The target was asparagine synthetase B from Bacteroidota, possibly a single domain of it.

Target sequence: MKNLIAVFTLLFATVSWVQAQDNKAPASPKITAESPDKNIKVVYGQPSKKGRVIFGAEGSNSLEKYGKVWRTGANEATEVTFKNDVMFGGKMVKAGTYTLFTIPGEKEWSVILNSTLGQWGAYDYEKIKGTDVATIKVPVSMTKSPIEKLMITPANSSIAIAWDNMTISVPVMKHG

Starting binder sequence: ELTYASLTPEQKEKFPAVAREFHRQRMAELRAARAAGEPLSPEDLAALELNKDPDEPPDDVPENPEEIQAVLRVLQQ

Here is the predicted structure of the unmutated complex.
């Protein structure tokens, strides 16, 4: 019975796709942000909290789980471009474009740069982790009040990532 | 193998709307199953908690591998 319902839903999803394109607001907007010196560019989908708890422990009803890889955005995985070689949290990373994944944690996040691009979410990360070029850890700071929309903010020597009650800052130093 | 990366630009443009609609319909199926007294997995119950308002769904699409593969197959028909 459940398999017949899933097949039936798939067929109707095709028909509904044609009809449903004008029913709801657009997906999370795609944001391009650059550092002032233009050495760092980030492209990401900007989700809204919409009354959800965003980060939480495994087994809770949070959207993202501590210890689980996250696309650091909405829809397509976040991509960062460095115009010059950088020290990314103390790791040498060549100029170029990388997928930016994170692993949220209660007191510390891991931040991952991966050279495989064009990912939807992080669902395939285990297949592409062999192309990781850097993994660093950064501490969490708690915000005074919840941040409704994900904000990724490149500066000349850092990338800040903030959503809900958490913010991190990744040091990024130009190297050459 | 079907991946998001293998879609044409036109198919990628359609992917979010198709995935949102597929997910909306799956949430409706789970609500109907719960109302009918069918046991739901802990994963399905958690999904319903993140999708309580069927009229105002979140605009991001959850990452369920089986859902993603189904949407990819539909787009490549």
């Amino acid at each position: 019975m459940k398999n017949l319902i899933a097949v039936f839903t798939l067929l109707f999803a095709t028909v509904s796709w044609v009809q449903a394109q004008d029913n709801k607001a657009p997906a999370s907007p795609k944001i391009t942000a650059e550092s002032p010196d233009k050495n760092i560019k980030v492209v990401y989908g900007q989700p809204s909290k919409k009354g959800r708890v965003i980060f939480g422990a495994e087994g809770s009803n949070s959207l993202e789980k501590y210890g689980k890889v996250w696309r650091t955005g909405a829809n397509e995985a976040t991509e960062v471009t460095f115009k010059n070689d950088v020290m990314f949290g103390g790791k040498m990373v060549k100029a170029g474009t990388y997928t930016l994944f994170t692993i949220p944690g209660e007191k510390e996040w891991s931040v991952i740069l991966n050279s495989t691009l064009g990912q939807w979410g992080a669902y395939d990360y285990e297949k592409i982790k062999g192309t990781d070029v850097a993994t660093i850890k950064v501490p969490v700071s708690m915000t005074k009040s919840p941040i409704e929309k994900l904000m990724i903010t490149p500066a000349n020597s850092s990338i800040a990532i903030a959503w809900d009650n958490m913010t991190i800052s990744v040091p990024v130093m130009k190297h050459g | 193998e079907l991946t998001y990366a293998s879609l044409t630009p036109e198919q990628k443009e359609k992917f979010p709307a198709v995935a949102r609609e597929f997910h909306r319909q799956r949430m409706a199926e789970l609500r109907a199953a719960r109302a009918a007294g069918e046991p739901l997995s802990p994963e399905d119950l958690a999904a319903l908690e993140l999708n309580k308002d069927p009229d105002e769904p979140p605009d991001d699409v959850p990452e369920n591998p089986e859902e993603i593969q189904a949407v990819l197959r539909v787009l490549q028909q």

All structures and outcomes here were computed predictions, with none measured in an assay.

## Variant 1

The predicted binding call for Phe22 to Leu with Asp59 to Leu was a loss. Position 22 kept its contact with target Leu10. In the binder's central loop, Leu59 left target Ala27 for Arg52 and hydrogen-bonded through its backbone to Ser28. The binder shifted, losing its Pro57 backbone bond to target Lys50.

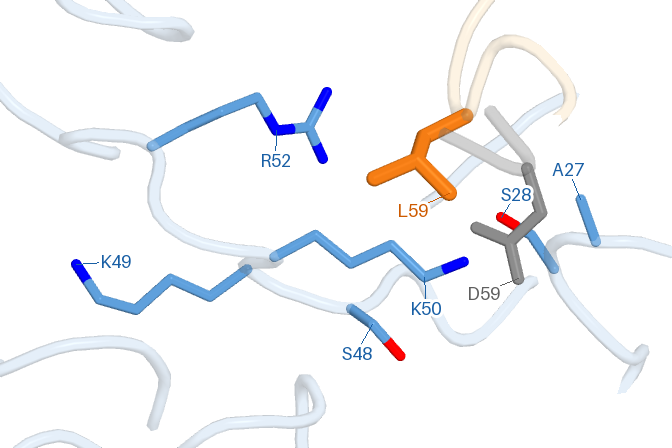
Asp59 to Leu near target Ala27, Ser28 and Arg52, with the old side chain gray, the new one orange and target residues blue. The close-ups each come from a single predicted structure, whose polar contacts are dashed; the text follows the consensus of the predictions, so the two can differ.

## Variant 2

Tyr4 to Phe with Leu50 to Arg pushed predicted binding downward. Phe4 stayed against target Trp120. Leu50 had rested on target Arg52 and Leu63, whereas Arg50 sat near target Lys65, probably trading useful nonpolar contact for repulsion.

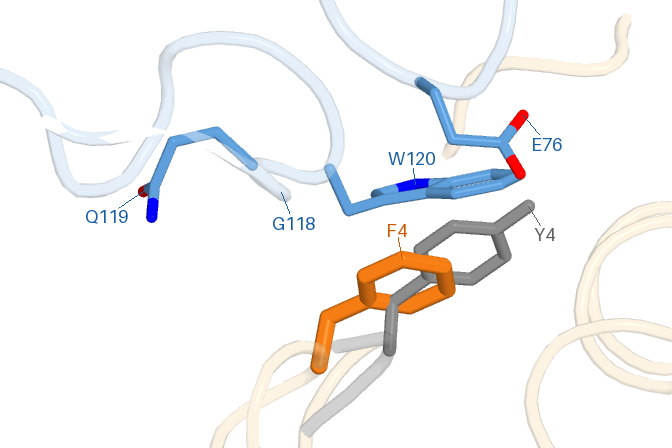
Tyr4 to Phe beside target Glu76, Gln119 and Trp120.

## Variant 3

Leu50 to Glu, Pro57 to Thr and Ala70 to Val on the binder left predicted binding down against the current lead. Glu50 and Thr57 kept none of their predecessors' contacts, and position 70 had none before or after. A negative charge thus seemed no substitute for Leu50 either.

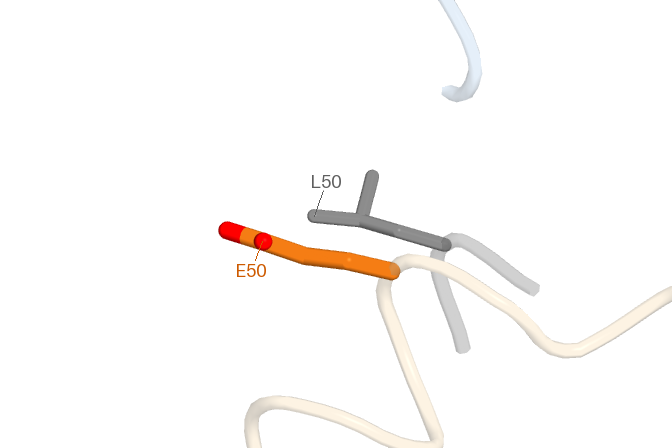
Leu50 to Glu, with no target residue close enough to draw.

## Variant 4

Val18 to Trp with Phe22 to Val was modeled next, and appeared to impair binding severely. These first-helix residues had touched target Trp17 and Leu10, respectively. The variant could not be placed reliably, so its contacts offered no explanation.

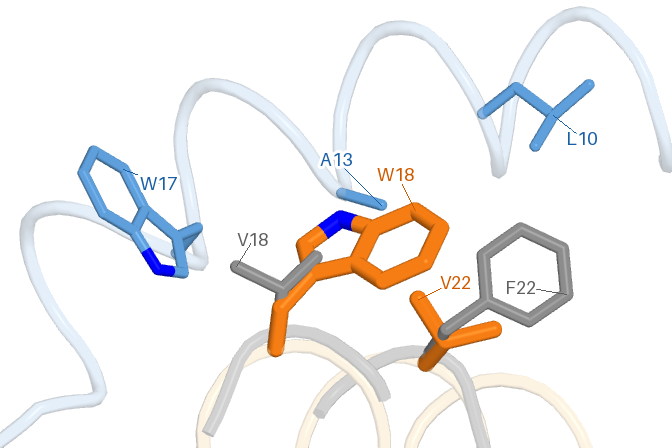
Val18 to Trp and Phe22 to Val, overlaid on the earlier pose near target Leu10 and Trp17.

## Variant 5

With Tyr4 to Phe, Pro16 to Leu and Glu29 to Ile, the variant was predicted to bind about the same. Phe4 and Leu16 retained target Trp120 and gained neighbors, while Ile29 lost the hydrogen bond to target Thr9. These effects may have canceled, and the starting design remained the current lead.

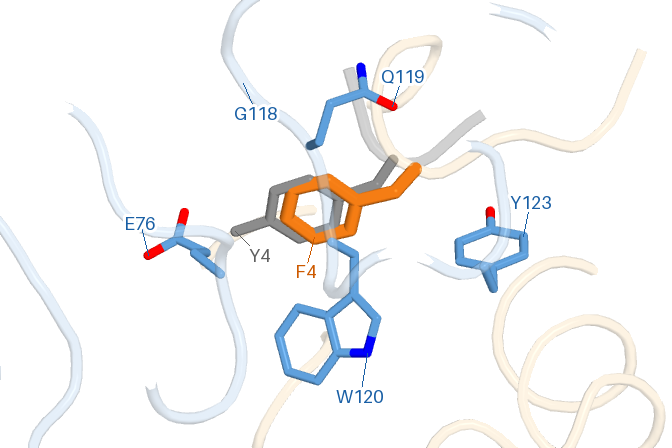
Tyr4 to Phe among target Glu76, Gly118, Gln119, Trp120 and Tyr123.

## Variant 6

For Glu21 to Ala, Asp55 to Leu and Asp59 to Lys, the computed call was a loss. Only position 59 made steady contact, moving from target Ala27 and Ser28 to Lys50 as the binder shifted. A lysine plausibly suited this positively charged neighborhood poorly.

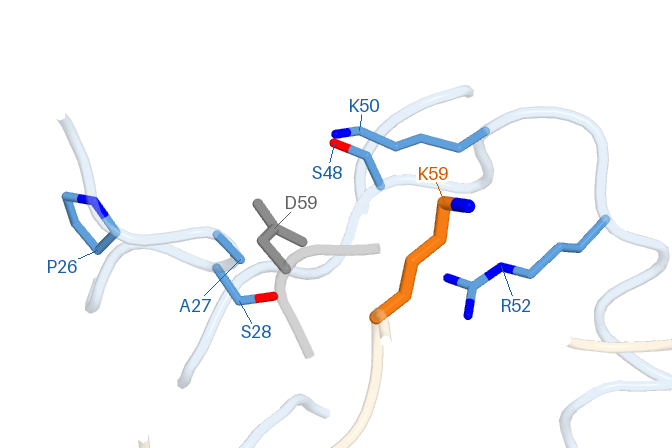
Asp59 to Lys near target Ala27, Ser28, Lys50 and Arg52.

## Variant 7

Glu56 to Trp, Asp60 to Tyr and Glu63 to Ala drove modeled binding downward. Two salt bridges disappeared, from Asp60 to target Arg52 and from Glu63 to target Arg71, along with Glu63's hydrogen bonds to the target backbone. Tyr60 lay against target Leu63, Arg71 and Ala74, and Trp56 grazed the surface, apparently too little compensation.

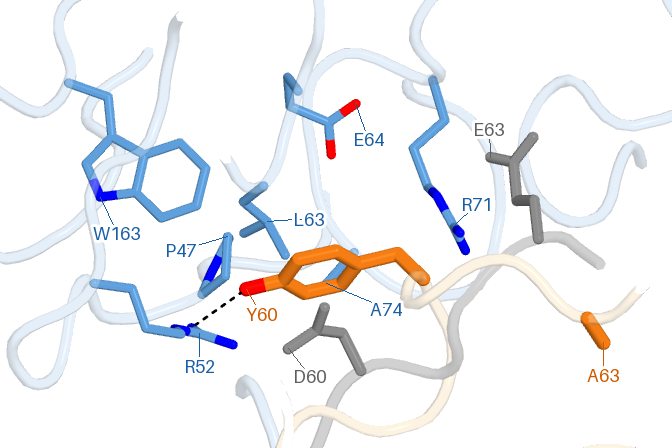
Asp60 to Tyr and Glu63 to Ala near target Arg52, Leu63, Arg71 and Ala74.

## Variant 8

Gln25 to Tyr, Leu50 to Trp and Asp59 to His brought predicted binding below the current lead. Tyr25 made no steady contact. Bulky Trp50 kept target Leu63 but lost Arg52, and His59 left target Ala27 and Ser28 for glancing contacts. The shifted binder also lost its Asp60 salt bridge.

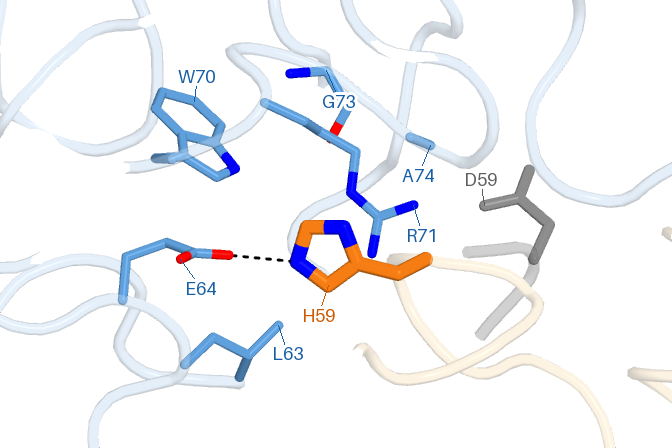
Asp59 to His near target Glu64, Arg71, Gly73 and Ala74.

## Variant 9

In the model, Tyr4 to Phe with Asp59 to Phe appeared to impair binding. Phe4 made much the same contacts as in variant 5, casting suspicion on Phe59, which abandoned target Ala27 and Ser28 for Trp120. Binder Pro57 and Val61 lost their backbone bonds to the target.

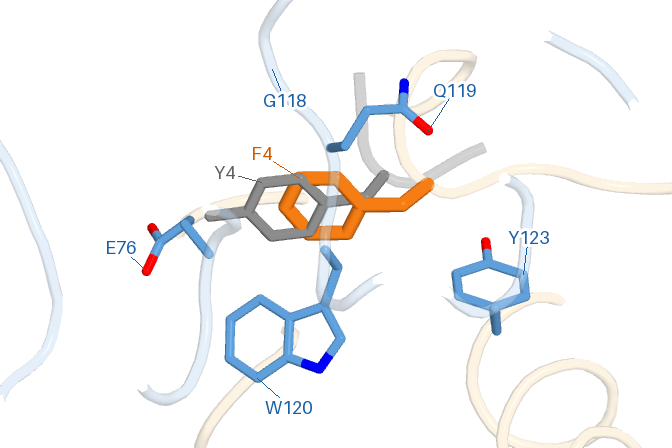
Tyr4 to Phe beside target Gly118, Gln119, Trp120 and Tyr123.

## Variant 10

The variant carrying Ala35 to Glu and Lys52 to Val was predicted to bind better, and became the current lead. Neither position touched the target steadily before or after, so the effect was probably indirect, perhaps from removing a positive charge from the loop. In the shifted pose, binder Glu49 hydrogen-bonded to target Asn61, and Asp59 to the backbone of target Ser28. The Pro57 backbone bond vanished here too, suggesting it was dispensable.

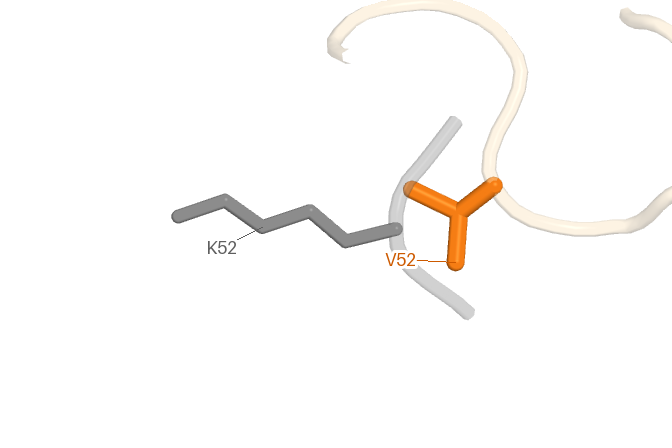
Lys52 to Val, with no target residue close enough to draw.

## Variant 11

The predicted call for Ala19 to Leu with Glu49 to Asp was a gain, and both were carried forward. Leu19 reached target Trp120, which alanine had not, while the shorter Asp49 gave up the hydrogen bond to target Asn61. Added nonpolar cover on the tryptophan was the likelier cause, though neither change was tested alone.

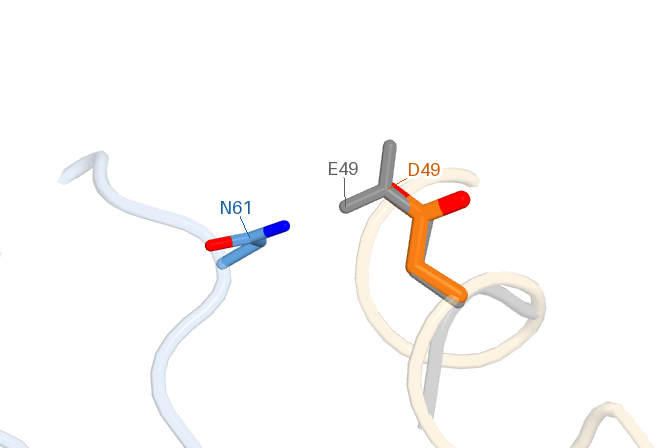
Glu49 to Asp beside target Asn61.

## Variant 12

Glu56 to Asp with Val61 to Arg moved predicted binding downward, although Asp56 gained a salt bridge to target Lys50. Like the valine, Arg61 only brushed target Leu63 and Arg71. Its positive charge may have been unwelcome there, but the contacts did not establish this.

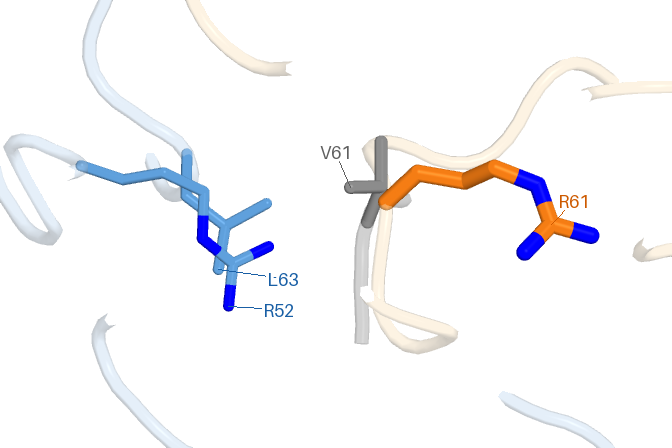
Val61 to Arg near target Arg52 and Leu63.

## Variant 13

Tyr4 to Phe and Leu50 to Lys on the binder left modeled binding far below the current lead. Phe4 lost the tyrosine's hydrogen bonds to target Glu76 and Tyr123. Lys50 gave up target Arg52, Ser62 and Leu63 and approached Lys65, echoing the like-charge pairing of variant 2.

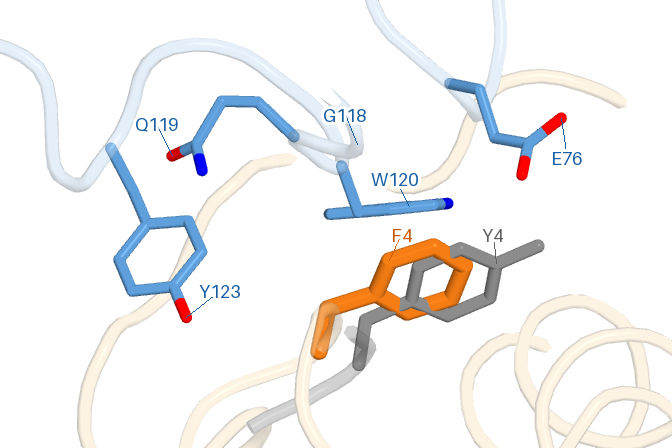
Tyr4 to Phe near target Glu76, Trp120 and Tyr123.

## Variant 14

Glu56 to Phe with Glu63 to Gly, when modeled, appeared to weaken binding. Position 56 had no steady partner either way. Gly63 merely skimmed target Tyr123 and could not form the salt bridge to Arg71, the likely cost, as in variant 7.

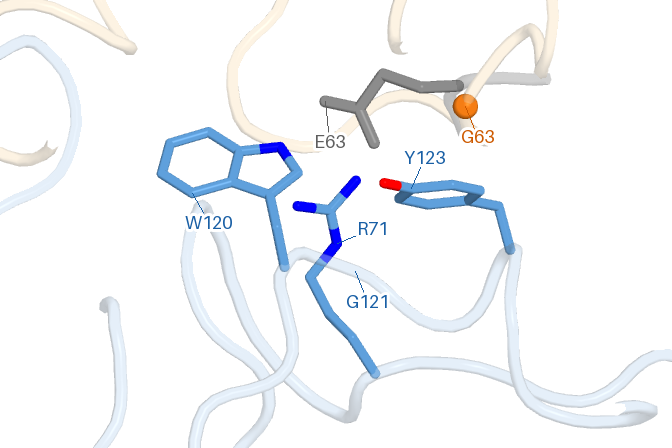
Glu63 to Gly near target Arg71 and Tyr123.

## Variant 15

With Arg24 to Tyr and Ala46 to Asn, predicted binding stayed about the same, and neither was kept. Tyr24 lost a faint contact with target Trp17, while Asn46 settled closer against target Asn61. Both positions seemed peripheral.

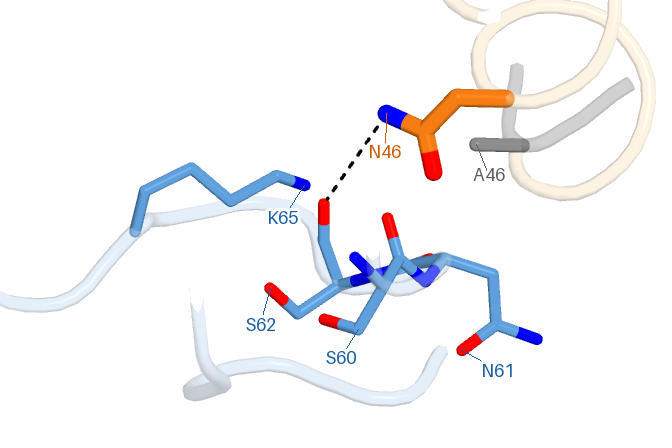
Ala46 to Asn beside target Ser60, Asn61 and Ser62.

## Variant 16

The computed call for Glu21 to Pro, Asp59 to Leu and Val61 to Ile was a large loss. Pro21 lost target Trp17 and may have strained the binder's first helix, while Ile61 leaned on target Leu63. Leu59 turned to target Trp120, forfeiting the aspartate's hydrogen bonds to Ala27, Ser28 and Asn75, which a hydrocarbon side chain could not reproduce.

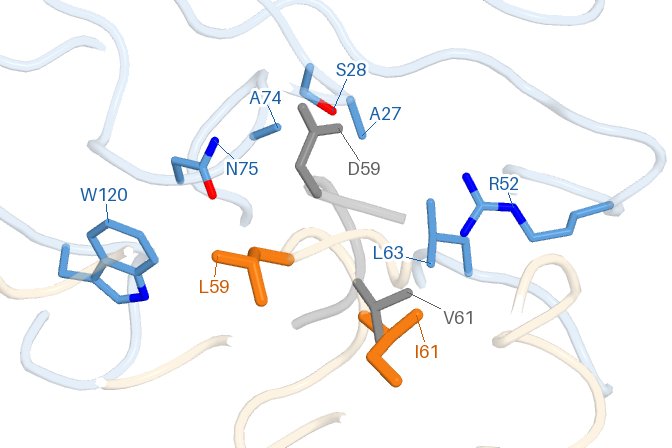
Asp59 to Leu and Val61 to Ile near target Ala27, Ser28, Leu63, Asn75 and Trp120.

## Variant 17

Glu1 to Arg, Asn51 to Gln and Glu56 to Asp pushed predicted binding upward, and all three were kept. Arg1 replaced a salt bridge to target Lys127 with one to Asp124, while still touching Lys127. Gln51 and the unchanged Asp53 newly paired their backbones with target Arg52 and Lys50, respectively. Asp56 formed a salt bridge to target Lys50, as it had in the weaker variant 12, so that bridge did not guarantee a gain.

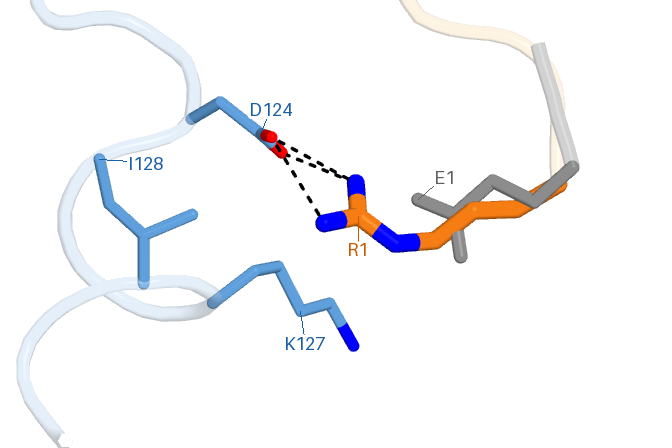
Glu1 to Arg beside target Asp124, Lys127 and Ile128.

## What the target favored

Variant 17 was the best design overall, combining the changes from variants 10, 11 and 17. It was predicted to bind far better than the start, with a confidently modeled interface.

Final binder sequence: RLTYASLTPEQKEKFPAVLREFHRQRMAELRAAREAGEPLSPEDLAALDLQVDPDDPPDDVPENPEEIQAVLRVLQQ

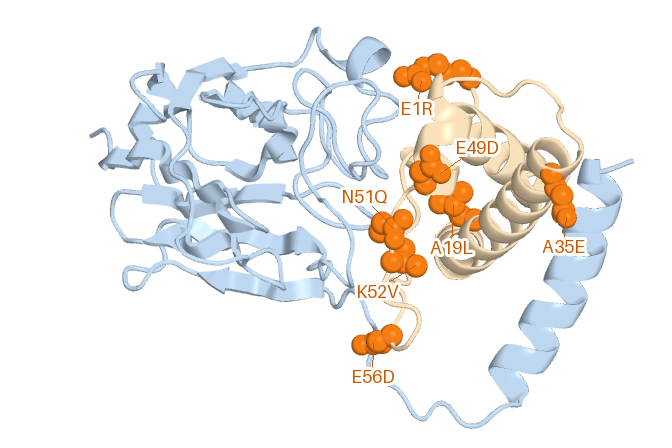
The final complex, with the target pale blue, the binder pale orange and side chains differing from the start as orange spheres.

The predictions favored an acidic binder loop facing the target's basic residues: Asp56 with target Lys50, Asp60 with target Arg52, and Glu63 with target Arg71. Backbone bonds from binder Gln51 and Asp53 accompanied these pairs. Position 59 favored a small, hydrogen-bonding aspartate beside target Ala27 and Ser28.

Nonpolar contact centered on target Trp120, surrounded by binder Tyr4, Phe15, Pro16, Leu19 and Ile68, with Tyr4 also hydrogen-bonding to target Glu76. Position 50 favored a medium-sized nonpolar leucine against target Arg52, Ser62 and Leu63. At the edge, binder Arg1 paired with target Asp124.

Since changes always came in groups, individual roles remained inferences. The predictions nonetheless argued against charge or extra bulk at binder position 50, replacing Asp59, removing the acids at 60 and 63, and adding positive charge to the central loop.